The target is the ribosome-associated heat shock protein Hsp15 from Verrucomicrobiota.

Target sequence: MTARLDKWLWAVRLFKTRGLAADAIRAGTVEINARPAKPAREVHAGETVTVQQGLVLRTLRVVGTPVSRVGAKLVPDYCTDLTPESEFEKVRLQRMQQVQVRAKGSGRPTKRERREVDRLFE

Starting binder sequence: NRERLLYLLDIVEYYMNEGYDYYFENADIGDPDDPDDPEPPPSATPAQIAAYRQYRKYKRYYRKIIRELAA

Computed backbone of the complex, before any changes:
Amino acid sequence: MTARLDKWLWAVRLFKTRGLAADAIRAGTVEINARPAKPAREVHAGETVTVQQGLVLRTLRVVGTPVSRVGAKLVPDYCTDLTPESEFEKVRLQRMQQVQVRAKGSGRPTKRERREVDRLFE
Amino acid sequence: NRERLLYLLDIVEYYMNEGYDYYFENADIGDPDDPDDPEPPPSATPAQIAAYRQYRKYKRYYRKIIRELAA
């Protein structure tokens, strides 16, 4: 069974919507087998997908192509996370370097960080 | 600069996903398979409308950032 890359990304919960997945693919922040792709690119088991997800560059192996979006508990049946530990450590350090900006509980951006983003894109 | 764009992406994705999660978790009115986000129904609460607007706002920023990262 094959699926479109945009649908697969949504189905394994890497993106909240297919539209967001398609946007990322078109922008080139999603690659398959280290190459740019189109949203309609067919995906097959064994292929490698990379996704820029915030500061984290995720590396994923396609295990299967579900027909629809699956619950979080089922994701490992279709998608293996190959992201190196060094990537997660790099991101943790980057967020700590931003700790002047993000207090303890560093997952949630600070009010100042939010205001900075809002001002930049006004 | 790529580091700054990734920093902004990290912030923007957080607020985009926060709005999405609240709106769709409590509204159950969208087709997540549909590339066009549905408008809130007349029965939507002020909190649901605010969450939808937050999602849409940071989605615009997200799109700008990922285009810059790929350029």
């Amino acid at each position: 069974m094959t699926a479109r890359l945009d649908k697969w990304l949504w189905a394994v919960r890497l993106f909240k919507t297919r539209g967001l997945a398609a946007d990322a693919i078109r922008a080139g922040t999603v690659e398959i087998n280290a190459r740019p792709a189109k949203p309609a690119r067919e995906v097959h088991a064994g292929e490698t997908v990379t996704v820029q997800q915030g500061l984290v560059l995720r590396t994923l192996r396609v295990v299967g192509t579900p027909v629809s979006r699956v619950g979080a508990k089922l994701v490992p049946d279709y998608c293996t996370d190959l992201t190196p530990e060094s990537e997660f450590e790099k991101v943790r350090l980057q967020r700590m370097q931003q700790v002047q900006v993000r207090a303890k509980g560093s997952g949630r951006p600070t009010k100042r960080e939010r205001r900075e983003v809002d001002r930049l894109f006004e | 600069n790529r580091e700054r764009l990734l920093y902004l992406l990290d912030i923007v994705e957080y607020y985009m996903n926060e709005g999405y999660d609240y709106y769709f978790e409590n509204a159950d009115i969208g087709d997540p398979d549909d590339p066009d986000d549905p408008e809130p129904p007349p029965s939507a609460t002020p909190a649901q409308i605010a969450a939808y607007r937050q999602y849409r706002k940071y989605k615009r920023y997200y799109r700008k950032i990922i285009r810059e990262l790929a350029a």

All structures and mutational effects described here are computed, not measured experimentally.

## Design 1

D28G+I66M is predicted to be favorable for binding. In binder helix 2, Met66 keeps the isoleucine's contacts with target Ala24, Ala27 and Thr29, but not Asp23; its flexible side chain may suit this patch of small residues. Binder loop position 28 has no stable contact before or after. Elsewhere, binder Leu8 reaches target Phe121, and binder Tyr62 hydrogen-bonds to the target Leu20 backbone. The individual effects are unresolved, and both mutations enter the parent sequence.

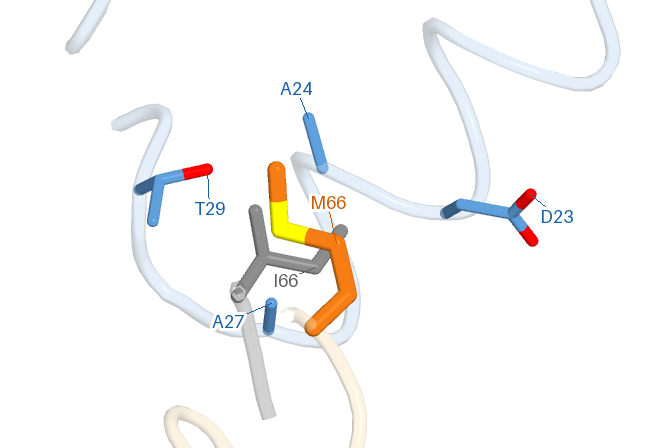
I66M with target Asp23, Ala24, Ala27 and Thr29, showing the old side chain in gray, the new in orange and target residues in blue. Only one of the repeated predictions is pictured each time, with dashes for its possible hydrogen bonds; the text follows the consensus of the predictions, so the two can differ.

## Design 2

If Y52F+R63K is introduced, the binder is expected to bind the target better. In binder helix 2, Lys63 preserves the salt bridge to target Asp23 without the arginine's additional packing, while position 52 stays out of the interface. A salt bridge appears between binder Glu25 and target Arg13, although packing against target Thr17 and Trp10 diminishes. These contacts do not clearly explain the gain. Both mutations are carried forward.

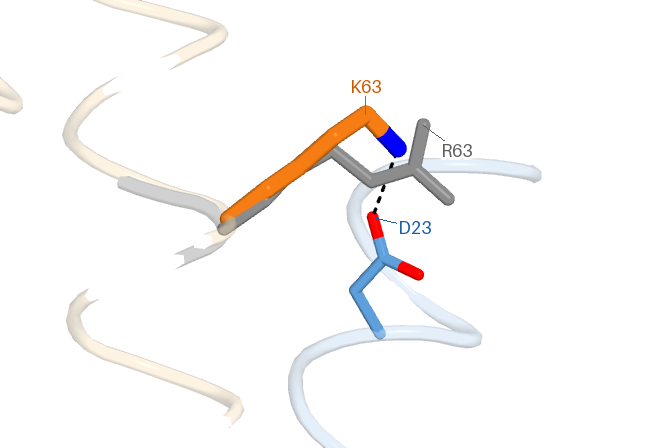
R63K with target Asp23.

## Design 3

With N1S+Y22G+Y61R, the modelled association with the target seems to improve. Binder Tyr61, in helix 2, lies against target Val117 and Phe121. Arginine gives up the Val117 contact, keeps Phe121 and adds a salt bridge to target Asp118. A long side chain with a charged tip plausibly suits this mixed nonpolar and acidic surface. Binder positions 1 and 22 make no persistent contact, but indirect contributions remain possible. All three mutations join the parent sequence.

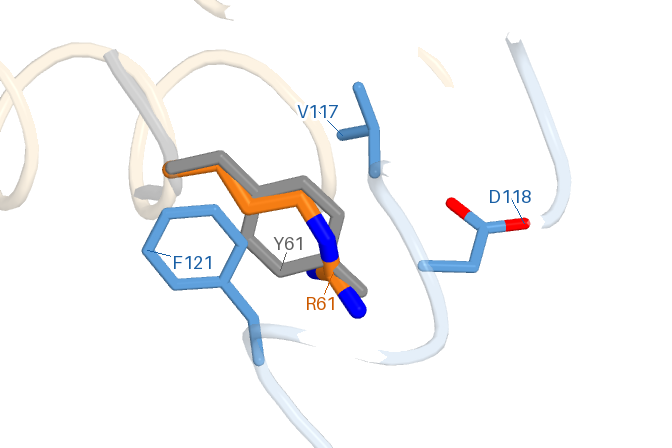
Y61R with target Val117, Asp118 and Phe121.

## Design 4

P32D+A71Q is predicted to be unfavorable for binding. Binder Pro32 rests against target Thr17, which aspartate only grazes, and the binder's terminal residue 71 remains unengaged. Losing proline's packing and its restraint on the loop may account for the decline. The parent sequence is retained.

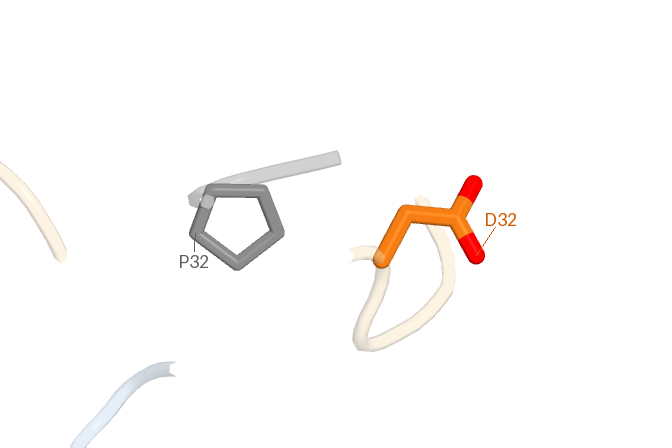
P32D, with the parent binder superposed on the new pose and no target residue near enough to draw.

## Design 5

If Q48E+K64R is introduced, the binder is expected to bind about equally well. In binder helix 2, Arg64 contacts target Phe121 as lysine does, and position 48 stays clear of the target. Either long basic side chain appears adequate, despite some contacts lost elsewhere with target Glu116 and Val117. Neither mutation is adopted.

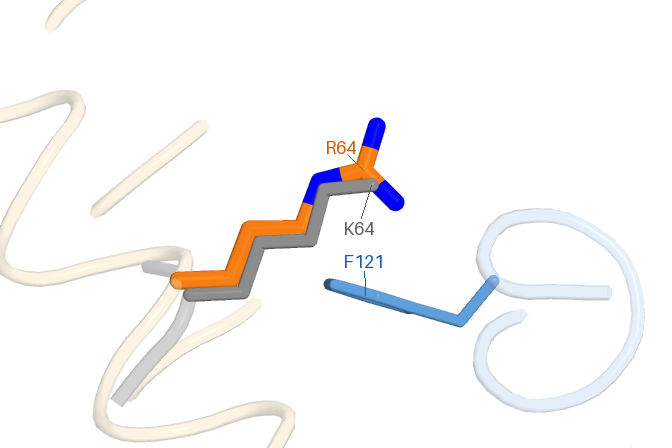
K64R with target Phe121.

## Design 6

With F24Y+P32D+K59F, the modelled association seems to deteriorate sharply. Binder Phe59, in helix 2, engages target Leu20 more fully than lysine does, while helix 1 position 24 has no lasting contact. However, binder Asp32 only brushes target Trp10, and both it and neighboring Asp33 lose hold of target Thr17. Loop disruption is plausible, as in design 4, but may not explain the larger drop. The parent sequence stands.

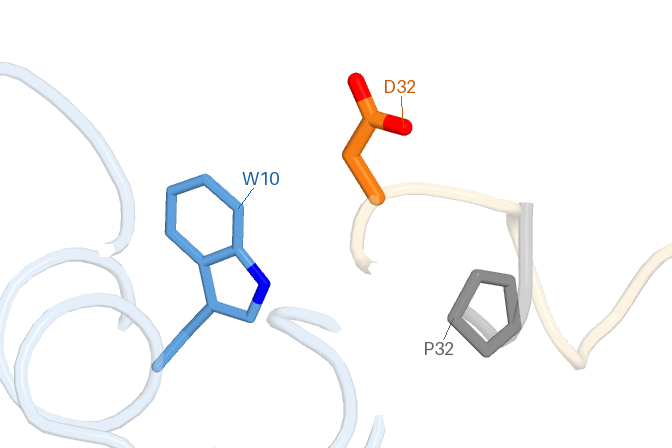
P32D with target Trp10, the parent binder superposed on the new pose.

## Design 7

Y7H+R61K is predicted to be strongly unfavorable for binding. Binder Tyr7, in helix 1, lies against target Gln98 and Glu113 and hydrogen-bonds to Glu113 and Glu116; the shorter histidine scarcely reaches these glutamates. Binder Lys61 exchanges the salt bridge to target Asp118 and contact with Phe121 for packing and backbone hydrogen bonds around target Val117. Either mutation could be responsible, and neither is kept.

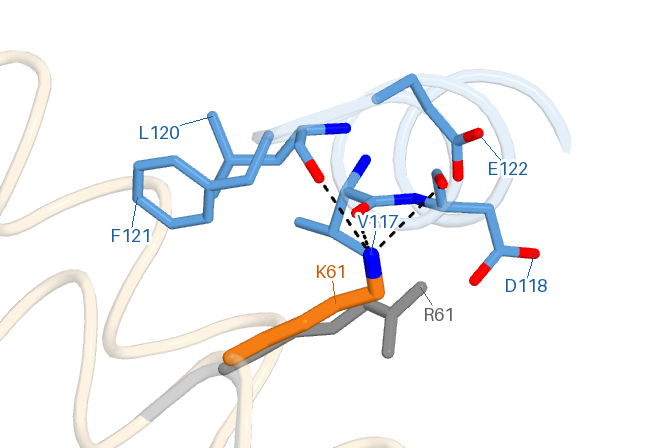
R61K with target Val117, Asp118, Leu120, Phe121 and Glu122.

## Design 8

If Y15L+K64I is introduced, the binder is expected to bind worse. In binder helix 1, Leu15 still contacts target Pro109 and Arg114 but cannot reproduce tyrosine's hydrogen bond to the Pro109 backbone. Adjacent binder Tyr14 also loses its hydrogen bond to target Arg108. Because binder Ile64 preserves contact with target Phe121, position 15 is the likelier cause. The parent sequence is unchanged.

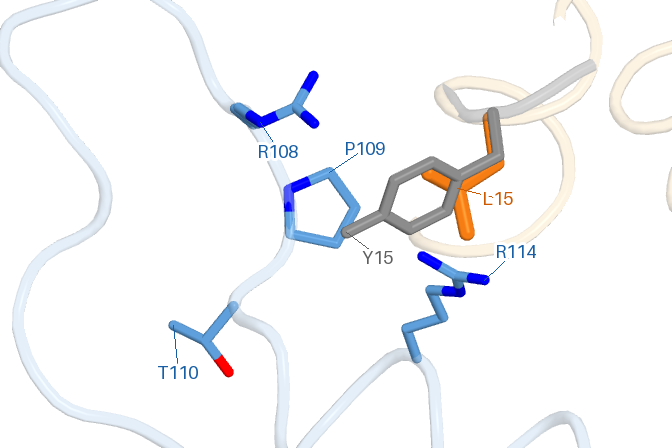
Y15L with target Arg108, Pro109, Thr110 and Arg114.

## Design 9

With M16F+D33T+Y62M, the computed association seems to deteriorate greatly, and the binder cannot be placed reliably. In the parent, Met16 and Tyr62 meet target Leu20 from different helices, while binder loop residue Asp33 hydrogen-bonds to target Thr17 and the Gly19 backbone. Reshaping all three may spoil the fit to this stretch of the target. The mutations are discarded.

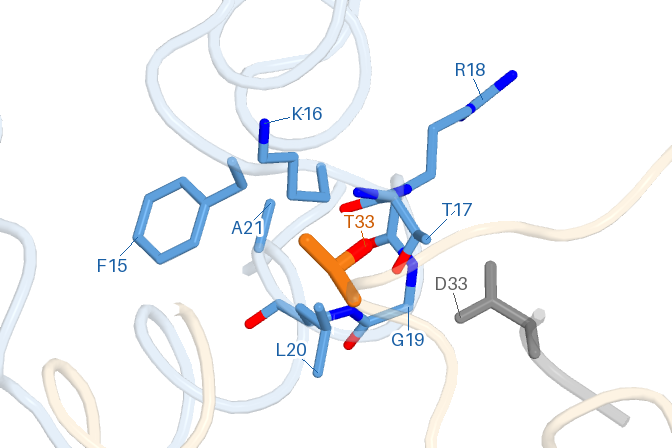
D33T superposed on the parent's pose, with target residues Phe15 through Ala21.

## Design 10

L6K+Y15F+D21P is predicted to be highly unfavorable for binding, leaving the bound arrangement uncertain. In the parent's helix 1, Leu6 contacts target Gln52, and binder Asp21 pairs with target Lys16. Proline removes that charge and may distort the helix, lysine adds charge at a packing site, and binder Phe15 lacks the hydroxyl that reaches target Pro109. Their effects cannot be separated, and none is retained.

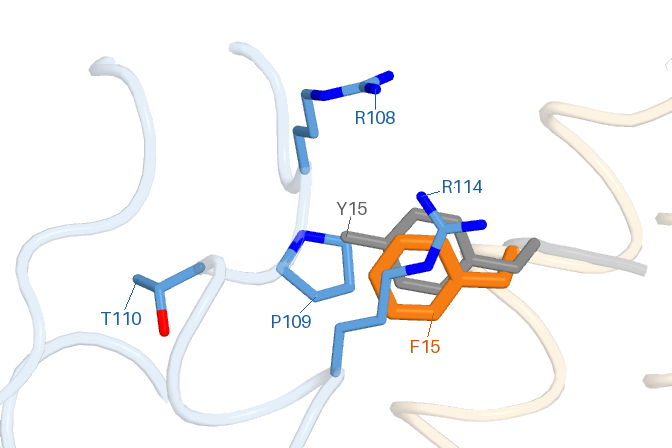
Y15F superposed on the parent's pose, with target Arg108, Pro109, Thr110 and Arg114.

## Design 11

If Y15Q+D21R is introduced, the binder is expected to bind far worse. No dependable complex emerges, so any explanation rests on the parent. Binder Gln15 removes the aromatic ring from target Pro109 and Arg114, and binder Arg21 may repel target Lys16, which aspartate attracts. The parent sequence is kept.

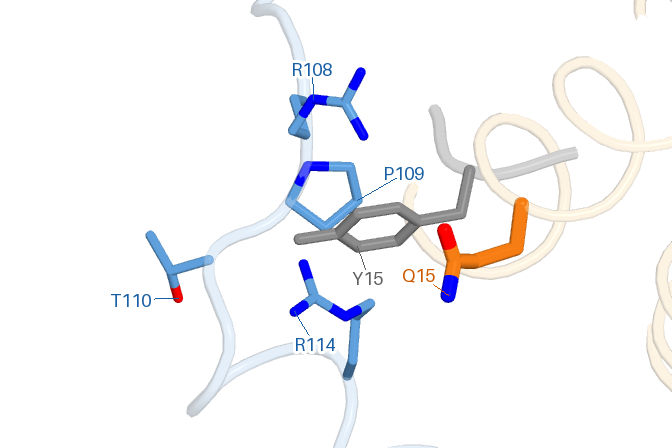
Y15Q with target Arg108, Pro109, Thr110 and Arg114.

## Design 12

With I11T+Y20Q+R61L, the modelled association seems to weaken severely, with no well-defined binding mode. The parent's Ile11, in helix 1, nestles among target Pro109, Glu113 and Val117, a site probably ill suited to the smaller, polar threonine. Binder Gln20 also removes a ring from target Lys16 and Thr17, and binder Leu61 cannot form a salt bridge with target Asp118. None is carried forward.

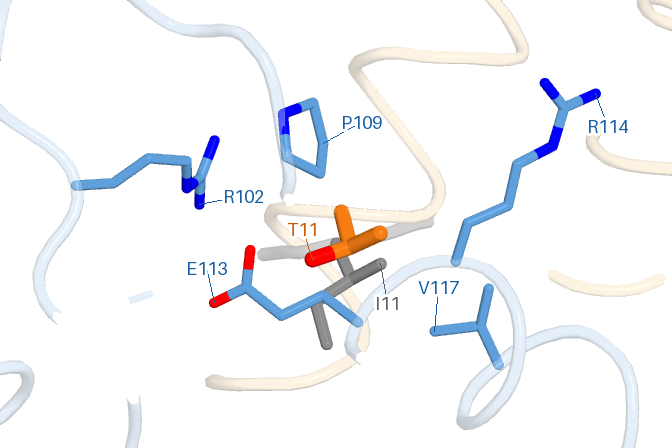
I11T with target Arg102, Pro109, Glu113, Arg114 and Val117.

## Design 13

V12Y+K57N is predicted to be very unfavorable for binding. Binder Val12 sits against target Val117, whereas tyrosine contacts target Phe121 instead. Its bulk may displace helix 1, since binder Tyr7 loses target Gln98 and Glu113. In helix 2, binder Asn57 forfeits lysine's salt bridge to target Asp118. The parent sequence remains in place.

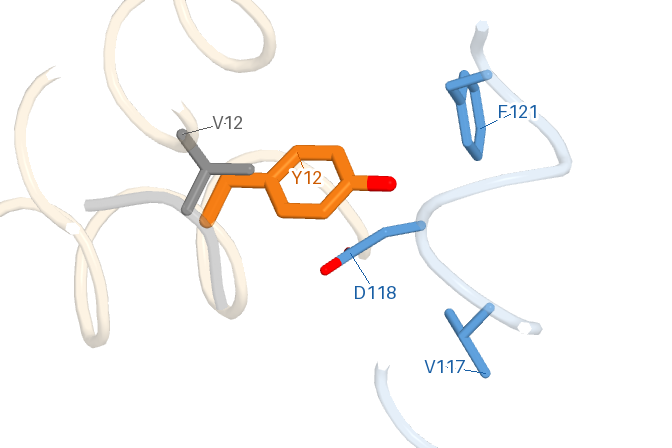
V12Y with target Val117, Asp118 and Phe121.

## Design 14

If L8V+Y58V is introduced, much poorer binding is predicted, and the binder's position is unresolved. The parent's Leu8 touches target Leu120. Binder Tyr58 lies against target Arg114 and Val117 and hydrogen-bonds to Arg114 and Asp118. Valine is shorter, lacks a hydroxyl and is less suited to helices, so both helices may lose their grip. Neither mutation is adopted.

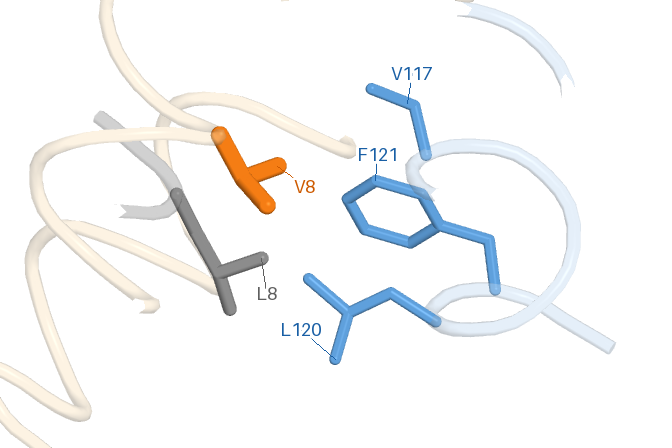
L8V with target Val117, Leu120 and Phe121.

## Design 15

With R4F+D33N+K63H, the computed association seems to deteriorate markedly. Binder Phe4, in helix 1, trades a salt bridge with target Glu116 for contact with Leu120. Binder His63 touches and hydrogen-bonds to target Asp23 without lysine's ion pair. Binder Asn33 bonds to the target Arg18 backbone instead of Thr17 and Gly19. Lost charge pairing and a shifted loop may both contribute. The parent sequence is retained.

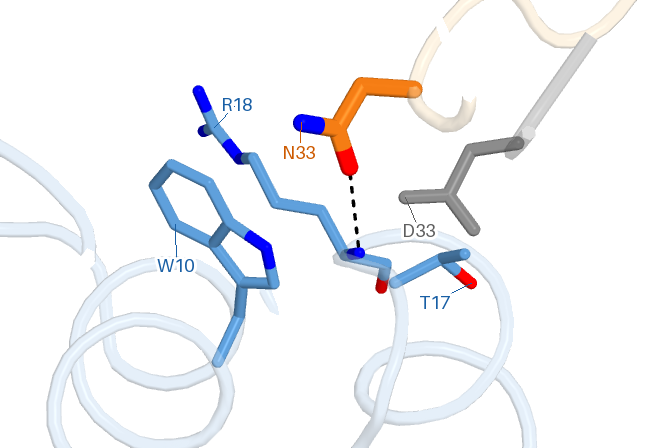
D33N with target Trp10, Thr17 and Arg18, the parent binder superposed on the new pose.

## Design 16

Y7T+L9V is predicted to be strongly unfavorable for binding. Binder Thr7 merely grazes target Leu55, abandoning tyrosine's contacts with target Gln98, Glu113 and Glu116. Binder Val9 loses leucine's contact with target Gly54, and binder Asp10 separates from target Leu55. Together with design 7, this suggests that this end of helix 1 depends on tyrosine's reach, although neither design isolates it. Both mutations are discarded.

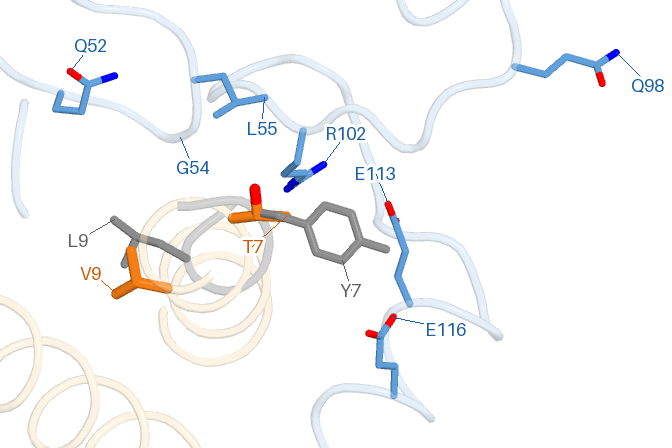
Y7T+L9V with target Gln52, Gly54, Leu55, Gln98, Arg102, Glu113 and Glu116.

## Resulting binder and target preferences

Design 3 is the best overall, with a confidently modelled interface and far better predicted binding than the starting binder. It carries N1S+Y22G+D28G+Y52F+Y61R+R63K+I66M.

Final binder sequence: SRERLLYLLDIVEYYMNEGYDGYFENAGIGDPDDPDDPEPPPSATPAQIAAFRQYRKYKRRYKKIMRELAA

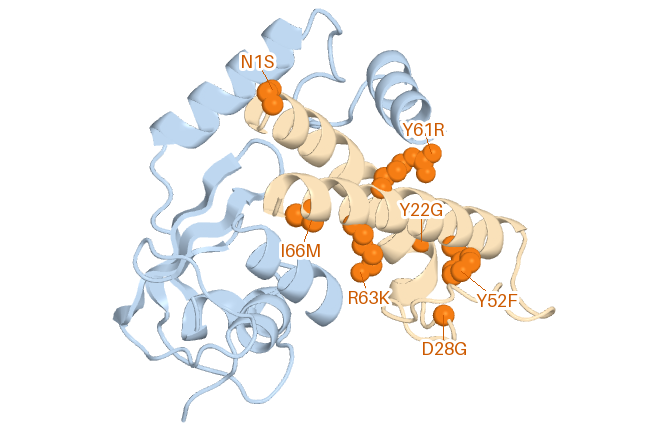
The final complex, with the target in pale blue, the binder in pale orange and side chains that differ from the start as orange spheres.

Because every design combines mutations, preferences at single positions are inferences. In binder helix 1, the predictions favor aliphatic Leu8, Ile11 and Val12 against the target surface formed by Pro109, Val117 and Leu120. They also favor tyrosine at binder positions 7, 15, 58 and 62, where it combines packing with hydrogen bonding. Around these, complementary charges are preferred: binder Arg4 for target Glu116, binder Asp21 for target Lys16, binder Lys57 and Arg61 for target Asp118, and binder Lys63 for target Asp23.

The predictions further favor binder Pro32 and Asp33 beside target Thr17, and accommodate methionine at binder position 66 and either lysine or arginine at 64. They disfavor shortening the interfacial tyrosines, adding bulk at binder position 12, removing or reversing paired charges, and replacing loop Pro32 with aspartate.